Mutational analysis of a minibinder against a DinB-like protein

The target was a bacterial DinB-like domain-containing protein.

Target sequence: MGSTCARCGGARRRTPDRTDGPIGTPGKRRELMSGRAEELARRFEQANGELIKAVESCSDEQWRKTCSGEQWSVGVTAHHVAVSYGPIAGLVQALATGQRVPPLTSDMLDAGNAEHARQFAGCTKRETVDLLRGGGQAAASTVRGLSDEHLDNGAELPLMGGQRVSAGRIVEMGLIGHPTSHLESIRAAL

Starting minibinder sequence: QSPEEELRELLEFFKSLINVAKKSGNEDAIKYLESIMSKAAEKFIKDEGISEEEVRKIIEEVFA

Predicted structure:
Amino acid sequence: MGSTCARCGGARRRTPDRTDGPIGTPGKRRELMSGRAEELARRFEQANGELIKAVESCSDEQWRKTCSGEQWSVGVTAHHVAVSYGPIAGLVQALATGQRVPPLTSDMLDAGNAEHARQFAGCTKRETVDLLRGGGQAAASTVRGLSDEHLDNGAELPLMGGQRVSAGRIVEMGLIGHPTSHLESIRAAL
Amino acid sequence: QSPEEELRELLEFFKSLINVAKKSGNEDAIKYLESIMSKAAEKFIKDEGISEEEVRKIIEEVFA
């Protein structure tokens, strides 16, 4: 039996408006369920899932092998991706909502990532998987919360040579492409 | 925008991310963010030539 087609929109009926939750307000549901955002989130979850599988499959010896491009251990490379999800999701959110973005350059990020590599040289597989799962879930939730308008909003970024880049493009490059590229390096080192 | 205002924006951005990480109890993310913020700010300050006194004032204001 179909749910109420009730355009009753729980608010109008003043009912226990909980009936409006999943289906009662078509406009709000369509707005909350951006097809583009959902597709991006699924692509990210797939990329993150493949990295998690690779990390979980690593022996201790493999964990210590060096990724040739990064010149970091497999472990540091995976951990670097894991801790990046939060900052990248934060940038996506800032772009999506028209907030001012920081004057970050690639040189600044390189300096910080080099420090991360030193600081977390002893990271473990278990802590890295935990971060990939938790950070990944939070970042996917951020992406799913974006409307089509949010995804199209952007700003000029020093990181991109001053080029205007949309929030959706940062999801593609920073959340999807970034773990994918590092996973290629990890697989090549194993 | 002045270099001082840009430094403030950089620090405010990382402060907000660190606060989110603290709420989730993610110690490694907090350390990463603090490390990235510290290195990024250090390089920006050096590149723009912001005085130590101005830097200290900005840090105090952002993290008050």

All structures and changes in binding described here were computed, not measured.

Variant 1. Predicted engagement of the target by the Y32I variant waned sharply. In binder helix 2, Y32 had rested against target V83, P87 and H116 and hydrogen-bonded to target N113. With isoleucine, the complex could not be modelled reliably. This shorter, β-branched side chain probably lacked the reach to span the same surface. The starting sequence remained the working design.

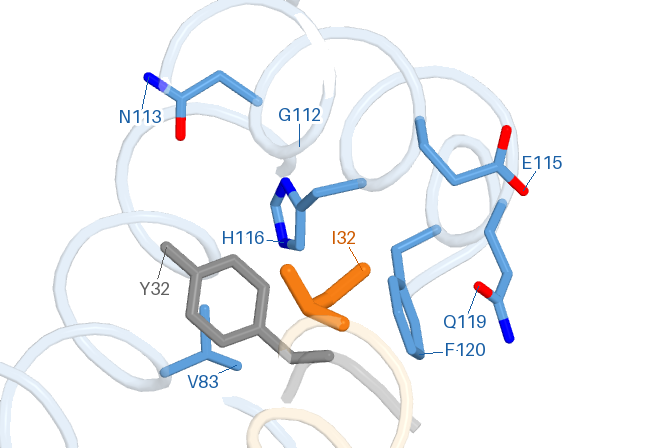
Binder mutation Y32I near target V83, N113 and H116, with the old side chain in gray, the new one in orange and target residues in blue. Only one of the repeated predictions is pictured each time, with dashes for its possible hydrogen bonds; the description keeps to bonds found in a majority of the models.

Variant 2. When E6D+L10N+F14R was introduced, predicted affinity fell steeply. All three positions lay in binder helix 1 and faced a target loop: E6 touched P103, L10 touched P103 and L104, and F14 touched L104. No dependable binding geometry emerged. Polar side chains at 10 and 14 plausibly suited this nonpolar stretch poorly, although no single mutation could be blamed. The set was discarded.

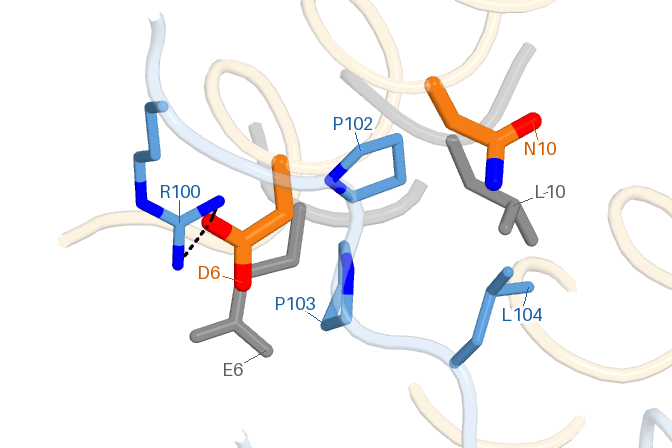
Binder mutations L10N and E6D beside target R100, P102, P103 and L104.

Variant 3. Predicted binding after K43E was stronger. K43, in binder helix 2, had contacted target D107 and M108, and the glutamate retained only M108. Elsewhere, binder L10 gained target P102 and binder I36 exchanged target N113 for L109, while binder F13 and F44 lost some contact. These shifts did not clearly explain the gain, particularly as an acid had replaced a base near an aspartate. K43E entered the working design.

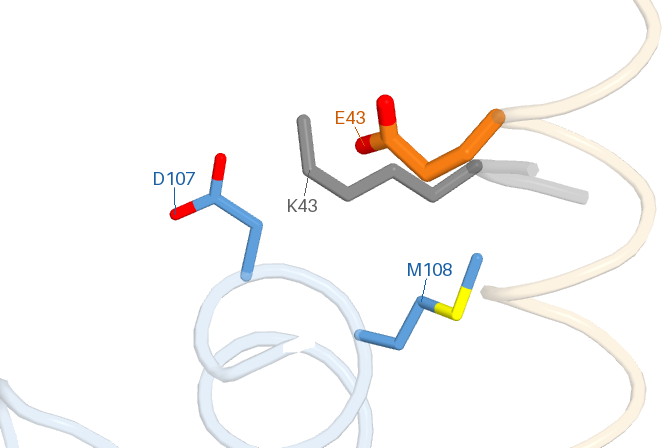
Binder mutation K43E beside target D107 and M108.

Variant 4. Modelled engagement by the F13M+D28L variant dropped markedly. F13, in binder helix 1, had lain against target P102. D28, early in helix 2, had hydrogen-bonded to target H79 and touched target F120 and L131. The variant could not be placed on the target with confidence. Loss of the aromatic ring, a poor fit of leucine or both may have been responsible. Neither mutation was kept.

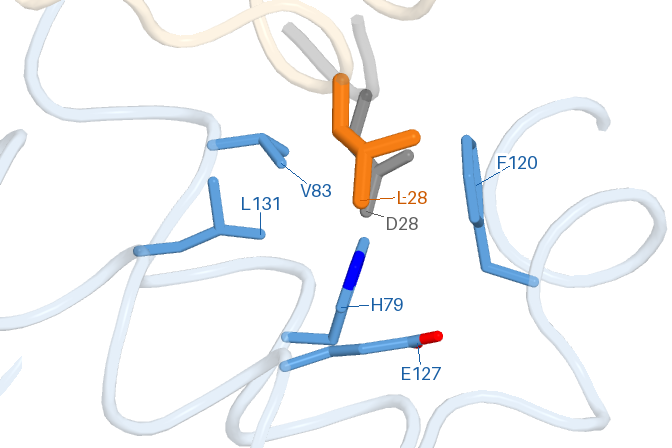
Binder mutation D28L among target H79, F120, E127 and L131.

Variant 5. With Q1F+Y32I+L33I in the binder, computed affinity fell greatly. The N-terminal Q1 had hydrogen-bonded to target R100, while Y32 and L33 of helix 2 had both contacted target P87. The modelled arrangement was again unreliable. Because Y32I alone had had a similar effect, the result said little about the other two mutations. The working design was unchanged.

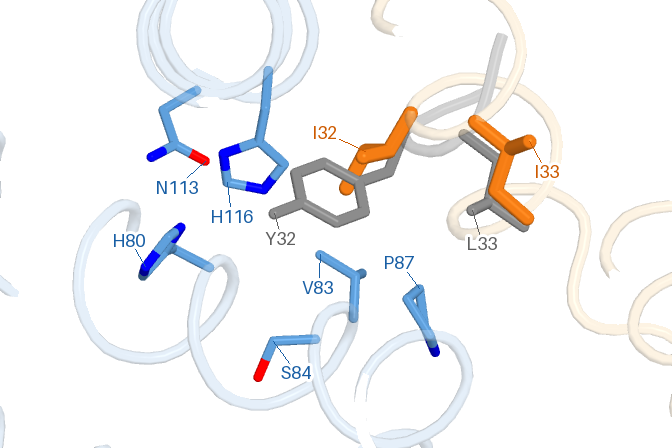
Binder mutations Y32I and L33I near target V83, P87, N113 and H116.

Variant 6. Binding after N26M+Y32F was predicted to be about the same. In the loop preceding binder helix 2, N26 had only grazed target L131, whereas methionine settled against target L131 and G135. F32 preserved the contacts with target V83, P87 and H116 but could not hydrogen-bond to N113. The tyrosine hydroxyl therefore seemed dispensable, unless M26 had offset its loss. The pair was not adopted.

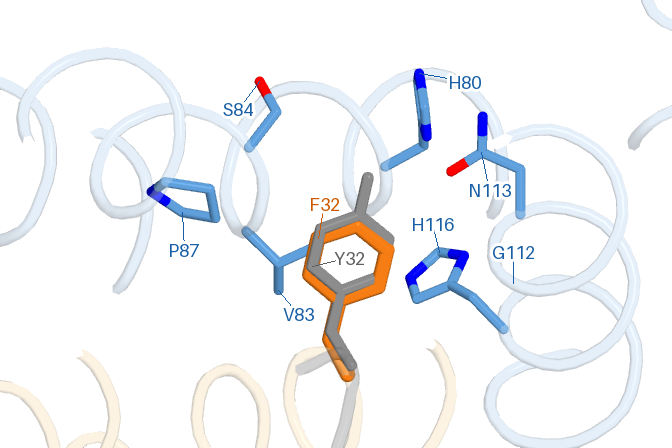
Binder mutation Y32F near target V83, P87, N113 and H116.

Variant 7. Engagement by the D28P variant intensified in the prediction. Proline gave up the hydrogen bond to target H79 but stayed against target F120 and L131, and it removed a negative charge from the vicinity of target E127. Its compact, nonpolar ring probably suited this patch and may also have steadied the start of binder helix 2, where proline is readily accommodated. D28P was carried forward.

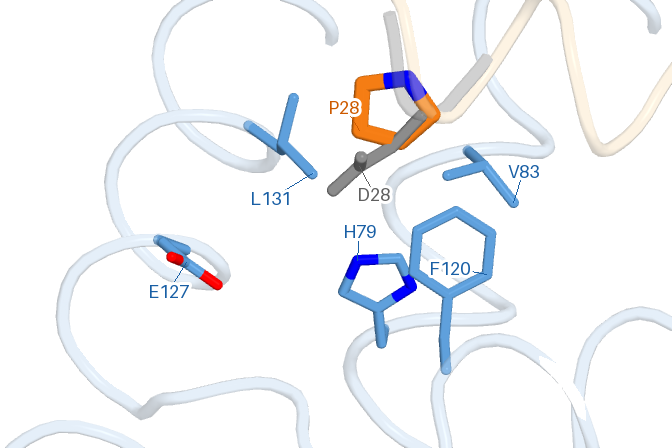
Binder mutation D28P among target H79, F120, E127 and L131.

Variant 8. When F14L+A21V+Y32M was introduced, predicted affinity rose. In binder helix 1, V21 reached target G86 and P87, which alanine had not, while L14 made only marginal contact with target L104. M32 kept target V83 and added G112, but lacked tyrosine's other contacts, including the hydrogen bond to N113. Valine may have filled a gap over the glycine, though the contributions could not be separated here. All three mutations joined the working design.

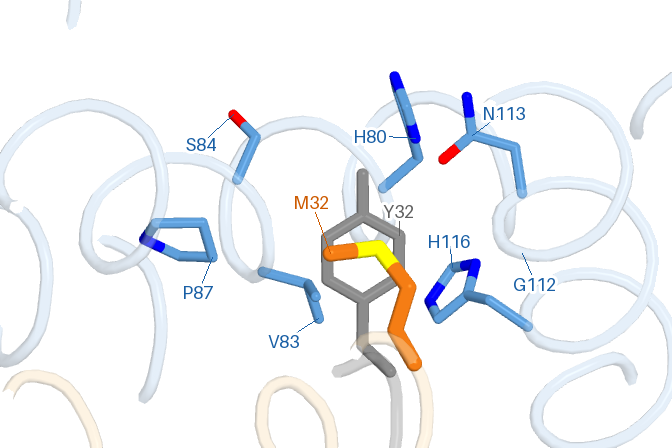
Binder mutation Y32M near target V83, P87, G112, N113 and H116.

Variant 9. Modelled binding after L17A+A29G was much weaker. L17, in binder helix 1, had covered target G90, and alanine no longer reached the target. In helix 2, A29 had brushed target V83 and P87, and glycine brushed only V83. Neighbouring binder V20 also lost target G90. Reduced nonpolar coverage and a helix loosened by glycine were both plausible causes. Both mutations were dropped.

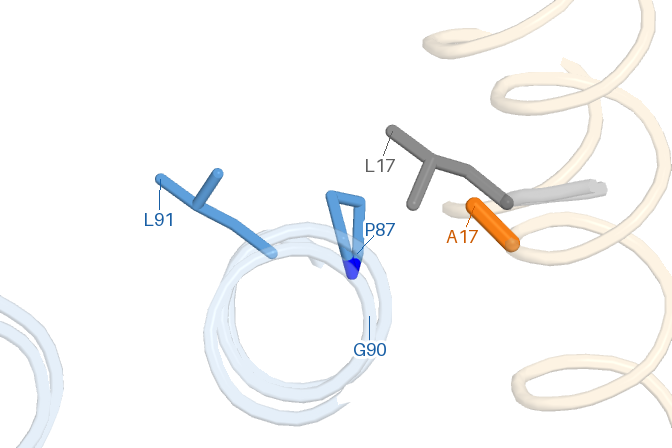
Binder mutation L17A opposite target P87, G90 and L91.

Variant 10. Predicted engagement by the P28D variant waned. This reversion in binder helix 2 restored the hydrogen bond to target H79, and both side chains touched target H79, F120 and L131. Binder M32 lost target G112. The regained bond apparently did not make up for placing a charge against a largely nonpolar patch, or for giving up the rigidity of proline. P28 was retained.

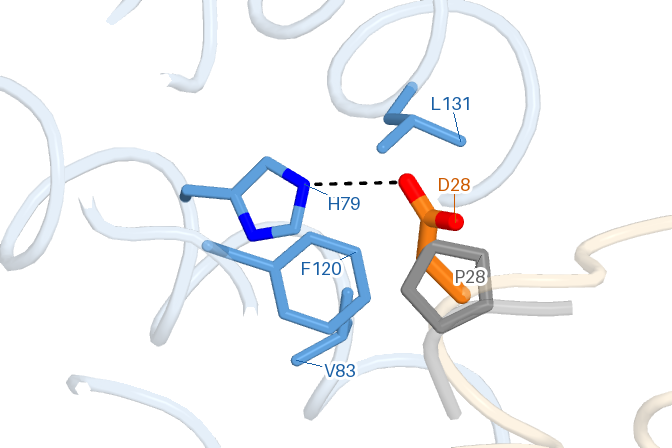
Binder mutation P28D among target H79, V83, F120 and L131.

Variant 11. With L10I+V21H in binder helix 1, affinity was predicted to fall sharply. I10 kept target P102 and M108 but touched P103 in place of L104. H21 met target G86 and P87, as valine had, while binder F13, V20 and M32 lost contacts with target V101, G90 and G112, respectively. The larger, more polar histidine or the altered branching at position 10 may have disturbed the seating of the helix. Neither was kept.

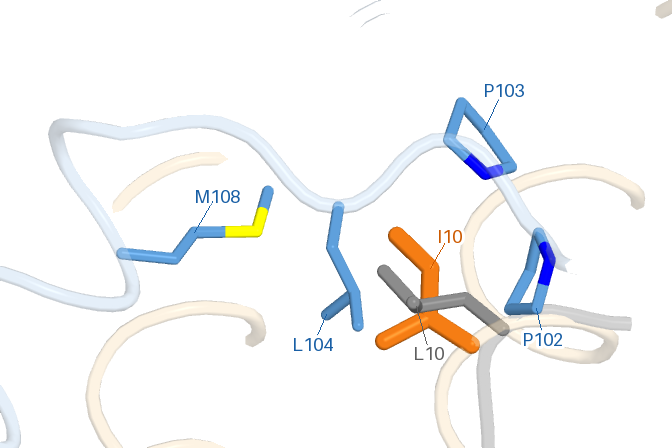
Binder mutation L10I beside target P102, P103, L104 and M108.

Variant 12. Computed binding after A29L+S35W was far weaker. Both mutations enlarged small residues in binder helix 2, where A29 had lightly touched target V83 and P87, and S35 had adjoined target E115. No trustworthy model of the complex was obtained. Crowding at either site was a reasonable but unconfirmed explanation, and the working design stood.

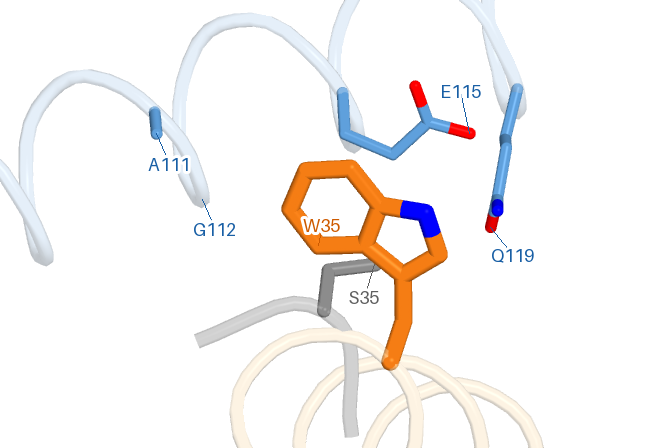
Binder mutation S35W near target A111, G112, E115 and Q119.

Variant 13. Modelled engagement by the E43I variant persisted essentially unchanged. Isoleucine maintained the contact between binder helix 2 and target M108 and removed the negative charge near target D107. Since acidic and nonpolar side chains fared alike, the earlier gain from K43E may have owed more to losing lysine than to acquiring glutamate. E43 stayed in place.

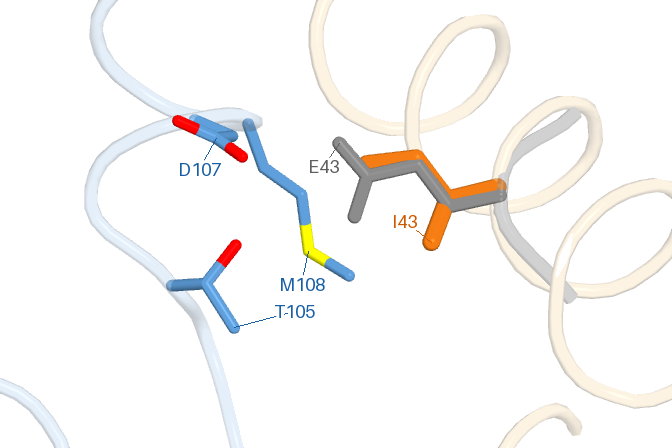
Binder mutation E43I beside target T105, D107 and M108.

Variant 14. When P28D+I59V was introduced, predicted affinity fell. D28 again hydrogen-bonded to target H79 and touched target F120 and L131. Position 59, in binder helix 3, made no consistent contact with the target as either residue. The decline resembled that of P28D alone, suggesting that the reversion accounted for it. The pair was not adopted.

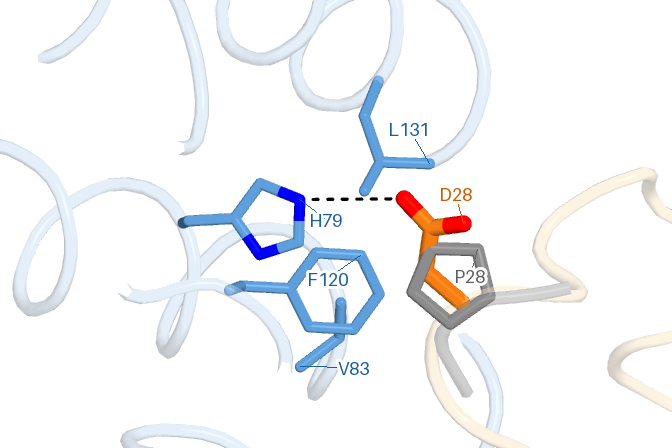
Binder mutation P28D near target H79, V83, F120 and L131.

Variant 15. Binding after S16Y+S24L was predicted to be stronger. Neither serine in binder helix 1 had made lasting contact with the target. Y16 lay over target G90 and hydrogen-bonded to its backbone, which glycine leaves accessible, while L24 reached target A138. Binder L17 also regained target P87. The larger side chains probably extended the interface over these small target residues, although their separate shares were unknown. Both entered the working design.

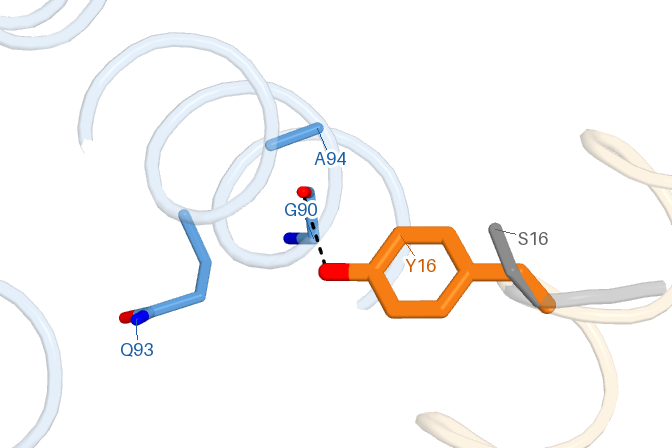
Binder mutation S16Y opposite target G90, Q93 and A94.

Variant 16. Predicted engagement by the A29F variant diminished greatly. A29, in binder helix 2, had just skimmed target V83. Phenylalanine instead pressed against target P87, which binder L33 ceased to touch, while binder N26 gained a hydrogen bond to the backbone of target V83. The ring appeared to displace existing packing, consistent with the poor result of the variant containing A29L. Alanine was retained.

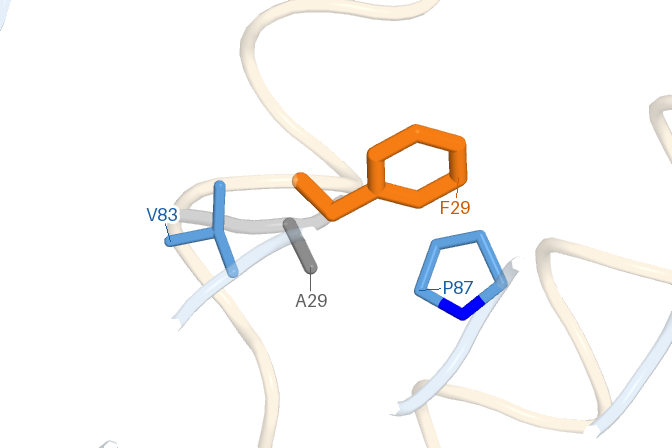
Binder mutation A29F beside target V83 and P87.

Variant 17. With V21A in binder helix 1, computed affinity fell. Valine had fitted against target G86 and P87, whereas alanine was too short to maintain contact. This single reversion supported the inference that A21V had contributed to the gain in variant 8 by filling space over the target helix. V21 was kept.

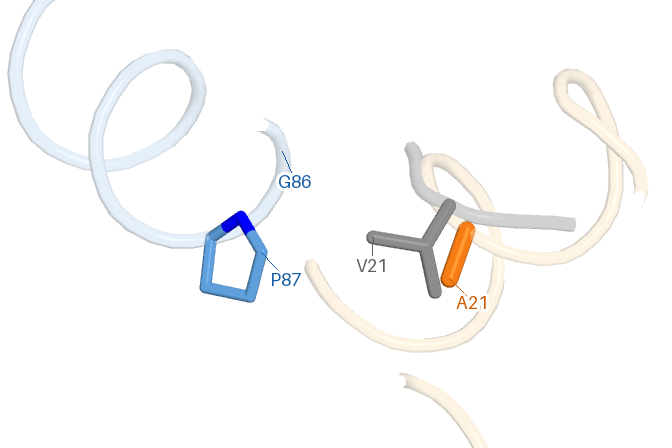
Binder mutation V21A opposite target G86 and P87.

Variant 18. Modelled binding after P28N+A40M, both in binder helix 2, was much weaker. P28 had contacted target H79 and F120, while asparagine touched F120 and L131. M40 met target M108, as alanine had, but binder E43 lost its contact with that residue. Removing proline had been unfavorable before, and methionine may have added crowding around target M108, but the two effects were not separated. Both mutations were discarded.

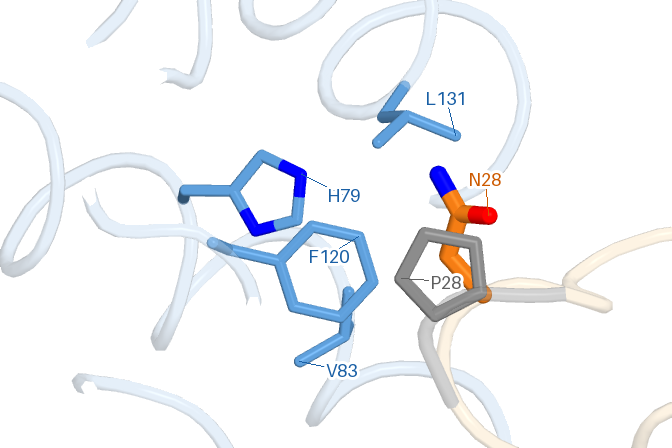
Binder mutation P28N among target H79, V83, F120 and L131.

The best design overall was variant 15, which carried F14L+S16Y+A21V+S24L+D28P+Y32M+K43E relative to the starting sequence. It was predicted to bind far better than the starting design, and its interface was modelled with confidence.

Final minibinder sequence: QSPEEELRELLEFLKYLINVVKKLGNEPAIKMLESIMSKAAEEFIKDEGISEEEVRKIIEEVFA

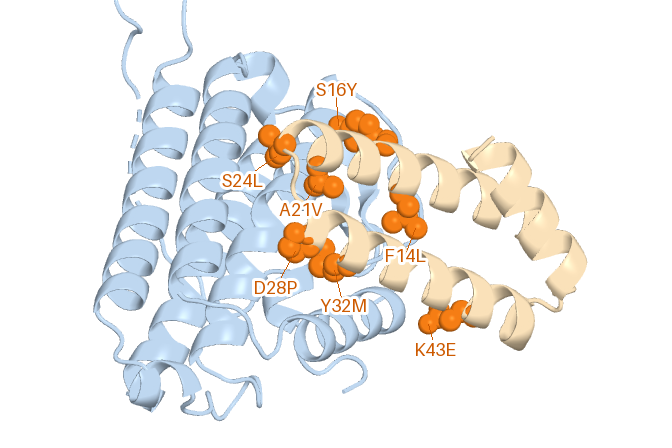
The whole final complex, with the target in pale blue, the binder in pale orange and side chains that differ from the start as orange spheres.

Taken together, the predictions favored a mainly nonpolar interface carried by binder helices 1 and 2. In helix 1, hydrophobic L10 and F13 covered the target loop around V101, P102 and L104, beside a salt bridge from binder E9 to target R100. Binder L17 and V21 supplied aliphatic bulk over target G86, P87 and G90, with valine preferred to alanine at 21. Binder Y16 and L24, favored as a pair, extended the surface to target G90 and A138.

In helix 2, the predictions favored proline at 28, against target H79 and F120, and alanine at 29. Position 32, facing target V83 and H116, accommodated tyrosine and, alongside other mutations, phenylalanine or methionine. Binder L33 covered target P87, and binder I36, K39, A40 and E43 surrounded target M108. At 43, glutamate was preferred to lysine, and isoleucine served about as well.

The clearest substitutions to avoid, according to the predictions, were isoleucine at binder position 32, phenylalanine at 29, aspartate at 28 and alanine at 21. Polar residues at 10 and 14, alanine at 17, histidine at 21 and bulky residues at 35 or 40 appeared only in unfavorable combinations, so the evidence against each was less direct.